The starting design is an antibody Fv directed at an archaeal ATP-cone domain-containing protein.

Target sequence: MTQVIKRGGKRRQAFSPSKIRDAIRKTAKEAGFSPSKVEETVKEVGNGVIDFFGKKKVVKSVDIRRSVLGRLGRKAKVLASKWKSFERKKSGRF

Starting design: VH: QVQLVQSGAEVKKPGASVKVSCKGSGYIFTFRFIHWVRQAPGQRLEWIGEIFPIDGFTRYNQKFKGRVTLTVDISASTAYMELSSLRSEDTAVYYCARGFYWGGELDIWGQGTLVTVSS VL: DVVMTQSPLSLPVTPGEPASISCRSSQSLLYSGGDNLLNWYLQKPGQSPQLLIYGASNRASGVPDRFSGSGSGTDFTLKISRVEAEDVGVYYCMQDLDIPLTFGQGTKVEIK

Predicted starting complex, target first:
């Protein structure tokens, strides 16, 4: 059973496909997708994330979030634009 | 001192395959997309596809669908592009370039790999 | 595919004078979040491309302020306020709206 490590390593949660799908659904709605596009996005992005991370013993929650954002990419650009400035500043933390 | 370093030039026959490597250093390899772009002699730059090392997610230019495969080896901080069923028009310099997860702001490029396809 | 068209394709310049390159897209690059998804690259002779401008008007790190980008929607311009010898090469615009990412034909800037 895949365990999800929260940032800092102090908290663990069981891997939850339903929580991942719900997060994607919320994100797609915030991006202004039509109801049918929201469910299509949840299926497409969710299946990929769940299939990849569900095979691992331990994953970090931030890596799941990056995977979701990368798969949403250009299709959810309104959300990405809010985070671009933050991510450029964060990139200097290598 | 962020770098992308590519494998050396290749000469191939039509119908063969080529696999070009791209090793990233100086940054967290899994945080950024790797894009592949080629340039045939005297032609414009042509986007081939992208891969996200965090999970291996890919997008491809439909022009190359079925002939190109992008992969990564996270432990080696290396991305690979394999192009099969080579034709003479595939002769080009192939570049890898680093982008963001939101798009192709390609801020670091490899030195390029010349692939020559000749009979 | 989004078609990118540059003009001129060849631009001989005198050092110290301004230069202007035009780029037009077959569809609007202005996205609903307010971003124009247009980038400019310079490929100097014998070198890999380098990013000059992202988001139509933002200079990439280390790019001199003599380079500026402007425009919105379908029409974009790269300006060099005073051309220097090191600015020679081929300039490409690229749209970042939709895959495949597509480049203009290139504008070759050279000293006359």
């Amino acid at each position: 059973m895949t365990q999800v490590i929260k940032r800092g390593g102090k908290r663990r949660q069981a891997f939850s496909p339903s929580k991942i799908r719900d997060a994607i659904r919320k994100t797609a709605k915030e991006a202004g997708f039509s109801p049918s596009k929201v469910e299509e996005t949840v299926k497409e992005v969710g299946n990929g994330v769940i299939d990849f991370f569900g095979k691992k013993k331990v994953v970090k929650s931030v890596d799941i979030r990056r995977s979701v954002l990368g798969r949403l990419g250009r299709k959810a650009k309104v959300l990405a634009s809010k985070w671009k400035s933050f991510e450029r500043k964060k990139s200097g933390r290598f | 001192q962020v770098q992308l370093v590519q494998s050396g030039a290749e000469v191939k026959k039509p119908g063969a395959s080529v696999k070009v490597s791209c090793k990233g250093s100086g940054y967290i390899f899994t945080f950024r997309f790797i894009h592949w772009v080629r340039q045939a002699p005297g032609q414009r730059l042509e986007w081939i596809g992208e891969i996200f090392p965090i999970d291996g997610f890919t997008r491809y230019n439909q022009k190359f669908k079925g002939r190109v495969t992008l992969t990564v080896d996270i432990s080696a901080s290396t991305a690979y592009m394999e192009l099969s069923s080579l034709r003479s028009e595939d002769t080009a310099v192939y570049y890898c370039a680093r982008g963001f997860y939101w798009g192709g702001e390609l801020d670091i490029w490899g030195q390029g790999t010349l692939v020559t396809v000749s009979s | 595919d989004v078609v990118m068209t540059q003009s001129p394709l060849s631009l001989p310049v005198t050092p110290g004078e301004p230069a202007s390159i035009s780029c037009r897209s077959s569809q609007s690059l202005l996205y609903s979040g307010g971003d124009n998804l247009l980038n400019w690259y310079l490929q100097k002779p014998g070198q890999s491309p380098q990013l000059l401008i992202y988001g139509a008007s933002n200079r990439a790190s280390g790019v001199p302020d003599r380079f500026s980008g402007s425009g919105s929607g379908t029409d974009f311009t790269l300006k060099i306020s005073r051309v220097e010898a090191e600015d020679v090469g081929v300039y490409y615009c690229m749209q970042d709206l939709d895959i495949p990412l597509t480049f203009g034909q290139g504008t070759k800037v050279e000293i006359k």

All structures and binding effects here are computed, not measured in a laboratory. Binder residues are marked HC (heavy chain) or LC (light chain) and numbered sequentially along each chain; unmarked residues belong to the target.

The heavy chain lies along the target's helical stretch from D63 to R74. HC D55 rests against F52 and F53, hydrogen-bonds to S67 and pairs with R71, while HC E50 and LC D96 form salt bridges with R74. CDR-H3 reaches R88, and the light chain covers K77. Each variant is built on and compared with the best design so far, called the parent sequence.

## Variant 1

Q: Tighter or looser binding after HC F100L + HC G104Q + LC Y31F?

A: Looser, the prediction says. HC Q104 lies against R74 and LC F31 still meets K77, but HC L100 loses the old ring's contact with R88. The binder also shifts, giving up a hydrogen bond from HC R59 to the R71 backbone. These losses may outweigh the new packing.

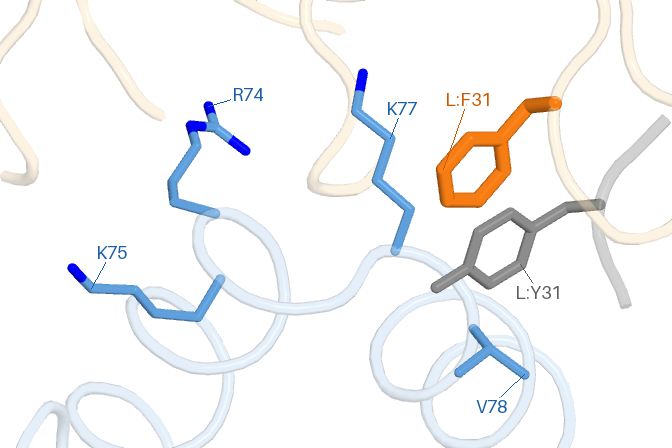
LC Y31F near target K77 and V78, with the old side chain gray, the new one orange and target residues blue. Each close-up shows one of several predicted models, with close polar atoms joined by dashes; only those that persist from model to model count as bonds in the text.

## Variant 2

Q: What does HC F31Y + HC F52L + LC D35N do to affinity?

A: It reduces predicted affinity. HC Y31 stays on R66, but the smaller HC L52 keeps only G70, and the pose moves. Neutral LC N35 cannot maintain the salt bridge with K84.

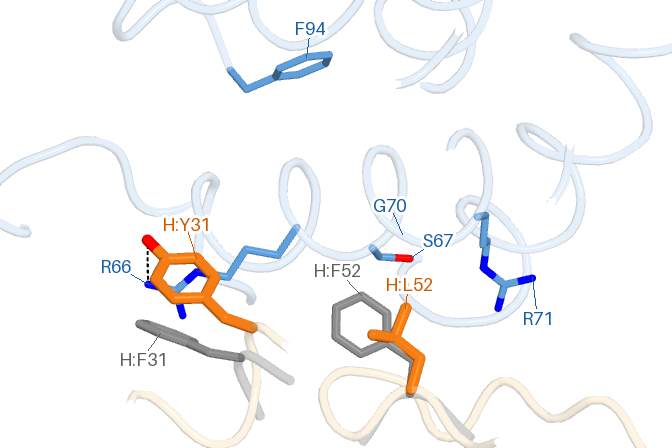
HC F52L and HC F31Y near target R66, S67 and G70.

## Variant 3

Q: By the best estimate, does HC F31Y + HC F52L + HC I54V strengthen, weaken or preserve binding?

A: It strengthens modelled binding, and this becomes the parent sequence. HC Y31 now reaches V62 and hydrogen-bonds to D63. HC V54 adds R66 to its contacts, while HC L52 only grazes the helix. Variant 2 has the same tyrosine without that bond, so the shorter valine may help it settle, although LC 35 also differs between them.

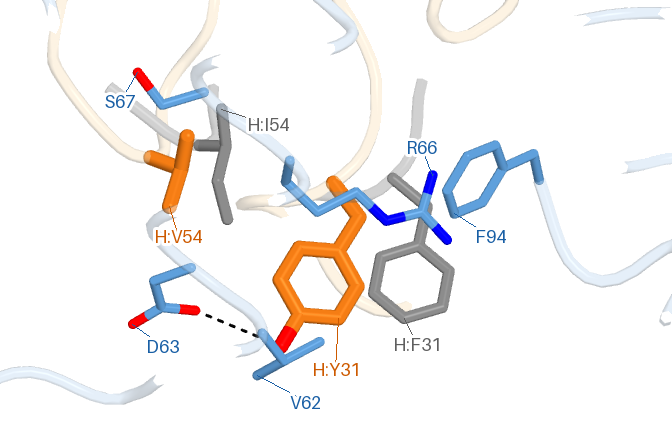
HC I54V and HC F31Y near target V62, D63, R66 and S67.

## Variant 4

Q: Does HC Y31F + HC D55L + LC D96N strengthen the binder's hold?

A: No, predicted binding is much weaker, and no reliable pose emerges. The mutations remove the hydroxyl suited to D63 and the charges paired with R71 and R74, which suggests that these polar contacts matter collectively.

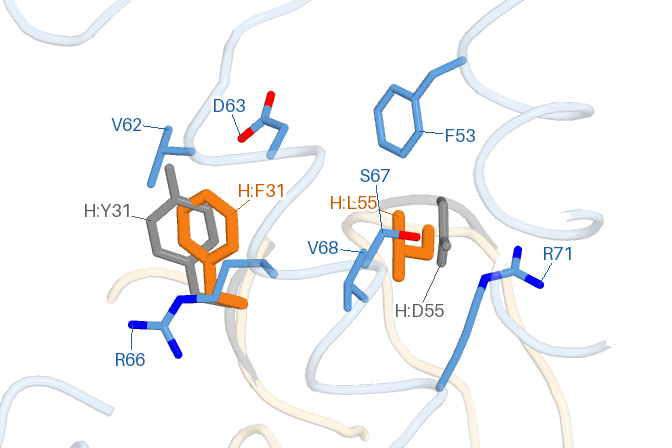
HC Y31F and HC D55L laid onto the parent's pose, near target D63, S67 and R71.

## Variant 5

Q: Is binding tighter or looser with HC Y31F + HC V54P + HC F100L?

A: Much looser, as computed. HC F31 keeps R66 but loses V62 and the hydrogen bond to D63. HC P54 retains only D63, and proline may also constrain the loop. HC 100 has no lasting contact before or after, so the other two sites are likelier causes.

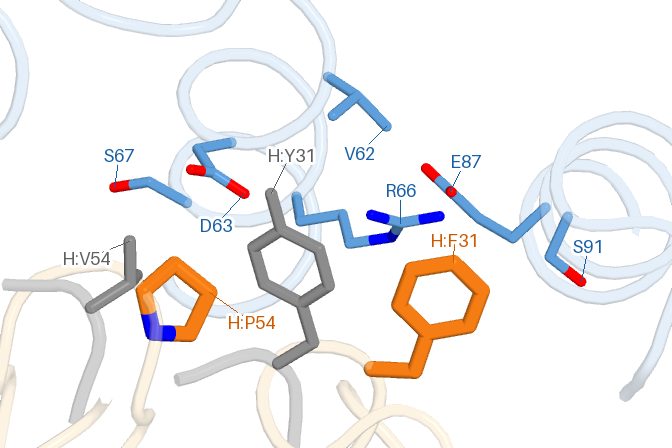
HC V54P and HC Y31F near target V62, D63, R66 and S67.

## Variant 6

Q: How does HC D55L + HC G56D + HC F57E affect affinity?

A: Predicted affinity falls sharply, and the binder cannot be placed with confidence. The parent meets R71 with both the charge of HC D55 and the ring of HC F57. Acids further along the loop apparently cannot replace that arrangement.

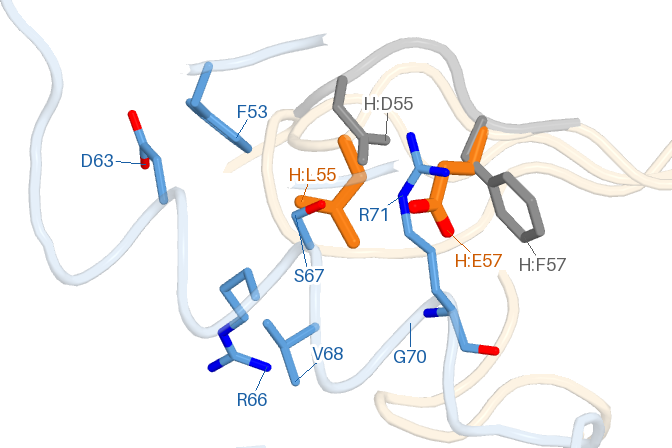
HC D55L and HC F57E laid onto the parent's pose, near target F53, S67 and R71.

## Variant 7

Q: Is HC G56L + HC F100Q + LC D35N expected to strengthen, weaken or preserve binding?

A: It is expected to strengthen binding, and all three mutations enter the parent sequence. HC L56 reaches target F52, a hydrophobic contact that glycine does not make and a plausible source of the gain. Neither HC Q100 nor LC N35 engages the target. LC D35 only brushes K84 beforehand, so its charge probably matters little here.

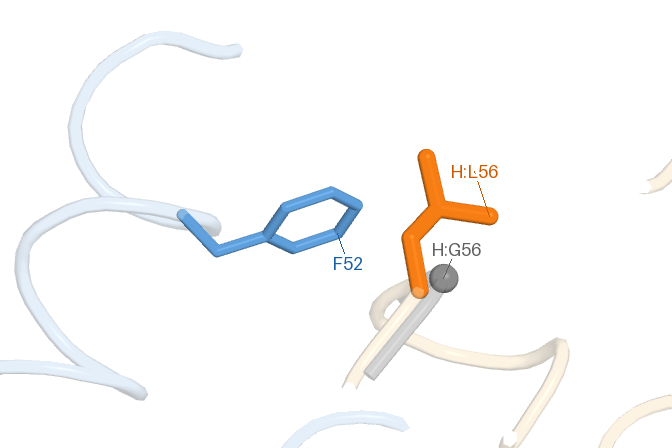
HC G56L beside target F52.

## Variant 8

Q: Does the binder hold on more firmly with HC Y31E + HC F57D + HC W102Y?

A: No, modelled binding gets far weaker. HC E31 and HC D57 form salt bridges with R66 and R71 respectively, and HC Y102 adds A80. However, HC 31 loses V62 and D63, and HC 57 loses R74. Burying a charge means stripping away its water, so the new pairs may not repay the lost aromatic packing.

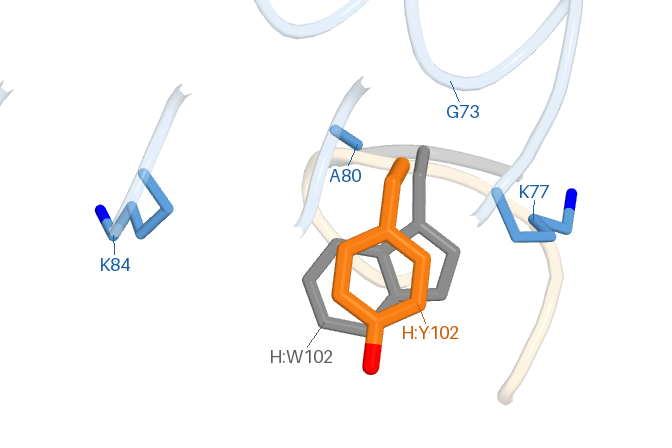
HC W102Y near target G73, K77, A80 and K84.

## Variant 9

Q: Tighter or looser after HC R32N + HC Y101M + LC D98Q?

A: Tighter in the prediction, making this the parent sequence. Flexible HC M101 sits on G73 and A80, whereas the tyrosine touches L69. HC W102 gains K84, and HC E105 pairs with R74 as LC D96 lets go of it. HC 32 and LC 98 stay clear of the target, though removing an arginine could ease repulsion from this basic surface.

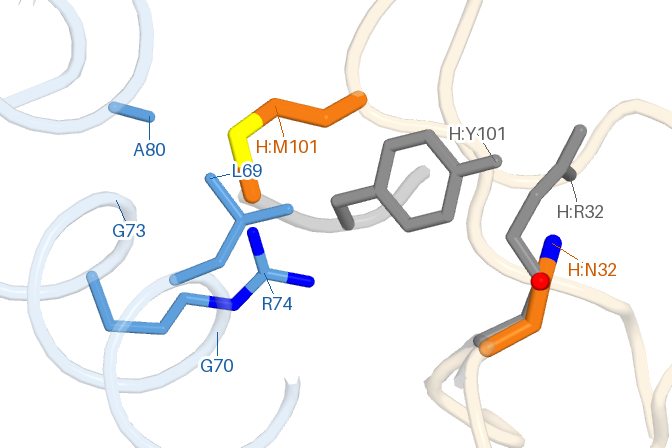
HC Y101M and HC R32N near target L69, G73 and A80, with the old binder laid onto the new pose.

## Variant 10

Q: What happens to affinity with HC L56N + HC R59K + LC D96T?

A: Computed affinity drops. HC N56 still meets target F52, but an amide is probably a poorer partner for that ring. HC K59 does not keep the arginine's contact with R74, and LC T96 loses the salt bridge that the parent's aspartate now makes with K77.

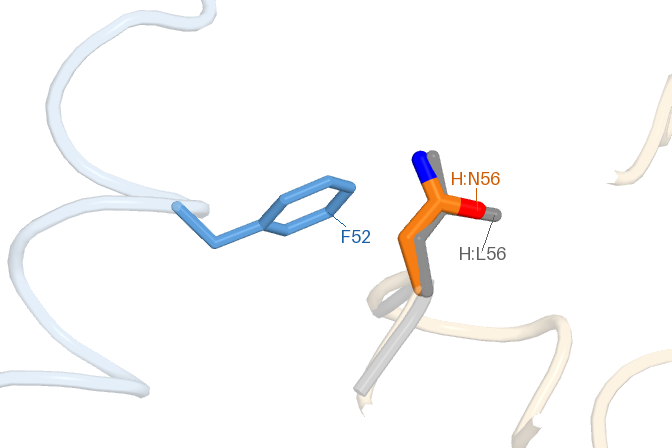
HC L56N beside target F52.

## Variant 11

Q: Would HC R59Y + LC L37G + LC D96W strengthen, weaken or preserve binding?

A: It weakens binding, by this prediction. HC Y59 leaves R74, and LC G37 has no side chain to lay against K77. LC W96 touches that lysine but cannot balance its charge, which may add to the cost.

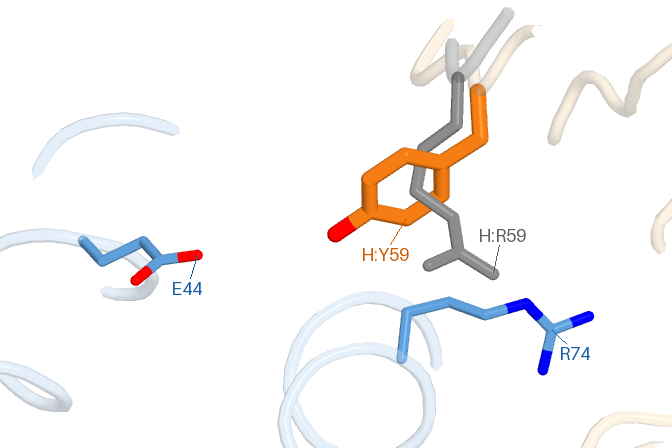
HC R59Y with target E44 and R74.

## Variant 12

Q: Does HC D55W + HC R59Q + HC W102Q improve the hold on the target?

A: No, expected binding is far weaker, and the pose is uncertain. A bulky neutral ring replaces the aspartate serving S67 and R71. HC Q102 also lacks the broad surface that tryptophan spreads over L69, A80, S81 and K84. Either change, or losing HC R59, could contribute.

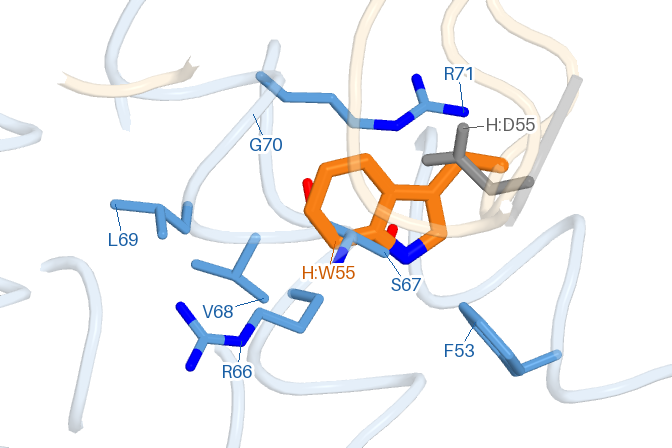
HC D55W laid onto the parent's pose, near target F53, S67 and R71.

## Variant 13

Q: Does HC F33Y + HC V54I + HC F57Y leave binding tighter or looser?

A: Looser, as modelled. HC Y33 adds a hydrogen bond to the G70 backbone, but HC Y57 loses R74. HC I54 keeps valine's contacts, while HC Y31 no longer nestles against V62 and D63. As in variant 3, the size of HC 54 may influence how that tyrosine sits.

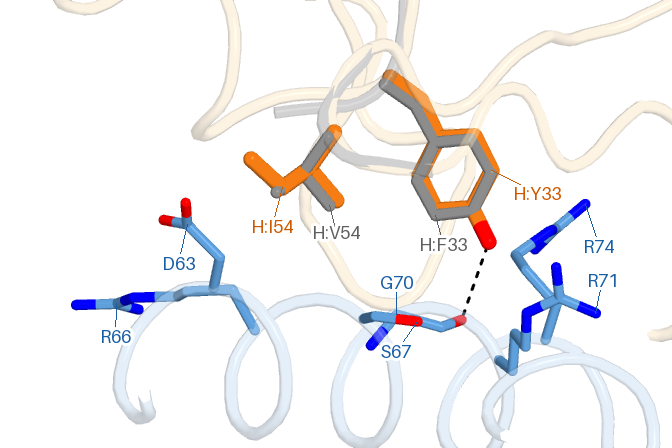
HC V54I and HC F33Y near target D63, S67, G70 and R74.

## Variant 14

Q: What does HC D55L + HC M101A + HC E105D do to affinity?

A: It greatly reduces predicted affinity, leaving no trustworthy pose. Leucine cannot reproduce the polar bonds of HC D55, and the shorter HC A101 and HC D105 may fall short of their partners. HC D55L is the leading suspect, since variants 4 and 6 share both it and this result.

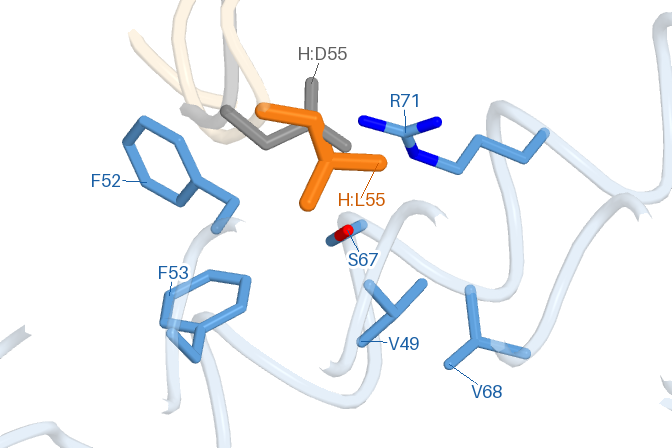
HC D55L laid onto the parent's pose, near target F52, F53, S67 and R71.

## Variant 15

Q: What is the best estimate for HC Y31Q + HC L56W + HC F57E: stronger, weaker or unchanged binding?

A: Much weaker, by the computed estimate, with a placement too doubtful to define new contacts. The variant removes rings that cover V62, D63, R66, R71 and R74. A larger side chain near target F52 does not appear to compensate.

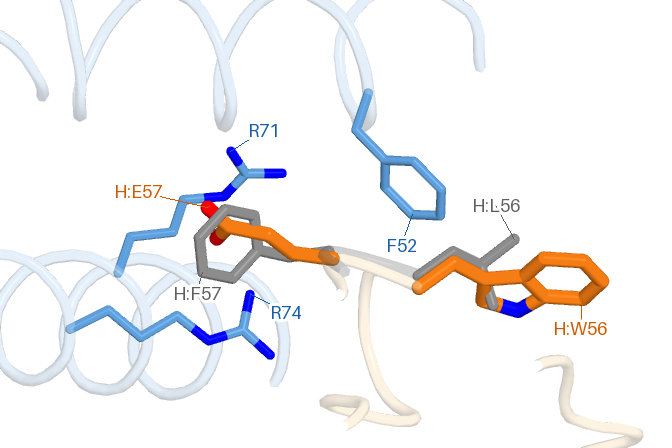
HC F57E and HC L56W with target F52, R71 and R74.

## Variant 16

Q: Does HC Y31F + HC F33A + HC M101Y strengthen the binder's grip?

A: No, predicted binding weakens greatly. HC F31 loses V62 and D63, while HC A33 leaves G70 and scarcely reaches R74. HC Y101 gains hydrogen bonds with R66 and R74 but abandons G73 and A80, and the HC E105 salt bridge disappears. The new bonds seem insufficient to offset these losses.

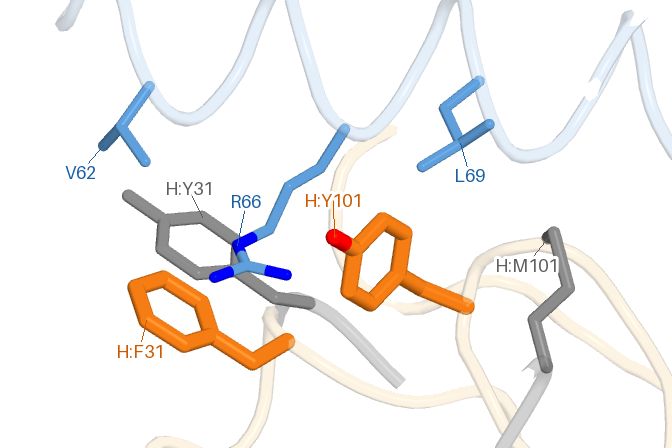
HC M101Y and HC Y31F near target V62, R66 and L69, with the old binder laid onto the new pose.

## Variant 17

Q: Tighter or looser binding with HC Y31F + HC F57E + HC M101Y?

A: Far looser, according to the prediction. HC E57 pairs with R71 and HC Y101 hydrogen-bonds to K84. Yet HC F31 again loses V62 and D63, the methionine's contacts vanish, and HC E105 parts from R74. These losses, shared with variant 16, may explain the similar outcome.

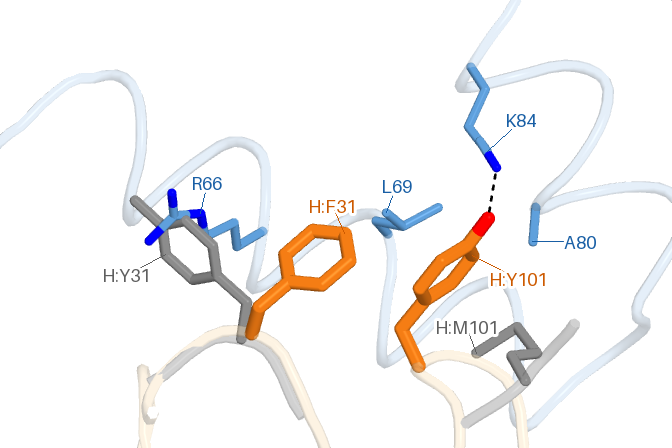
HC M101Y and HC Y31F near target R66, L69 and K84, with the old binder laid onto the new pose.

## Variant 18

Q: How does affinity respond to HC F57I + HC R59Y + LC D96L?

A: Modelled affinity goes down. HC I57 keeps R71 but loses R74, although HC Y59 still lies against the latter. LC L96 only skims K77, and the missing salt bridge is a plausible cost, as in variants 10 and 11.

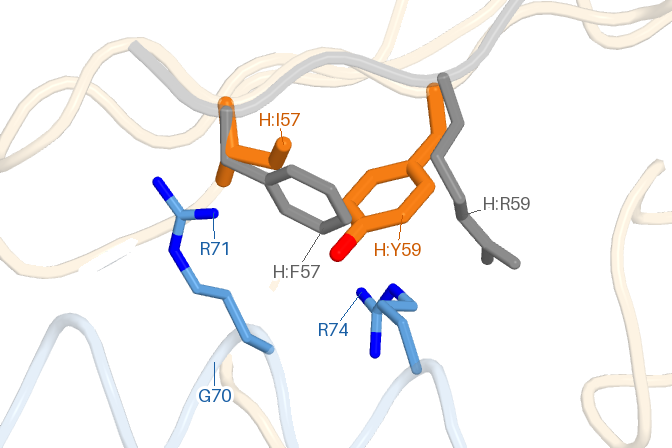
HC R59Y and HC F57I near target G70, R71 and R74.

## The design and its lessons

The best design is variant 9, predicted to bind far better than the start and modelled with a confident interface. It carries HC F31Y + HC R32N + HC F52L + HC I54V + HC G56L + HC F100Q + HC Y101M + LC D35N + LC D98Q.

Final design: VH: QVQLVQSGAEVKKPGASVKVSCKGSGYIFTYNFIHWVRQAPGQRLEWIGEILPVDLFTRYNQKFKGRVTLTVDISASTAYMELSSLRSEDTAVYYCARGQMWGGELDIWGQGTLVTVSS VL: DVVMTQSPLSLPVTPGEPASISCRSSQSLLYSGGNNLLNWYLQKPGQSPQLLIYGASNRASGVPDRFSGSGSGTDFTLKISRVEAEDVGVYYCMQDLQIPLTFGQGTKVEIK

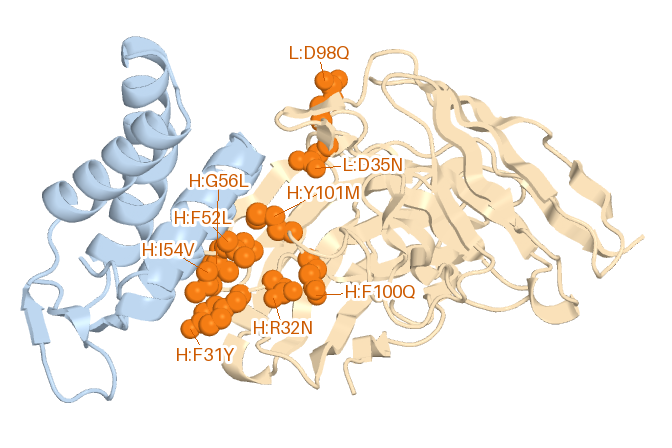
The whole final complex, with the target pale blue, the binder pale orange and side chains that differ from the start as orange spheres.

Because the mutations come in groups, each positional preference is an inference. The predictions favor well-placed acids against this basic helical surface: HC D55 for S67 and R71, HC E50 and HC E105 for R74, and LC D96 for K77. They also favor rings along the helix, with tyrosine at HC 31 to bond with D63 and phenylalanine at HC 33 and HC 57 to lie against the arginines.

Around that core, they favor a compact valine at HC 54, leucine at HC 56 for target F52, and methionine at HC 101 beside tryptophan at HC 102 for the patch around A80. LC Y31 and LC L37 flank K77, and HC R59 appears worth keeping despite sharing the charge of nearby R74.

The predictions argue most strongly against replacing HC D55, since every variant that does so lacks a reliable pose. They also disfavor giving up HC Y31, neutralizing LC D96, or trading the rings at HC 31 and HC 57 for acids, even where a new salt bridge forms.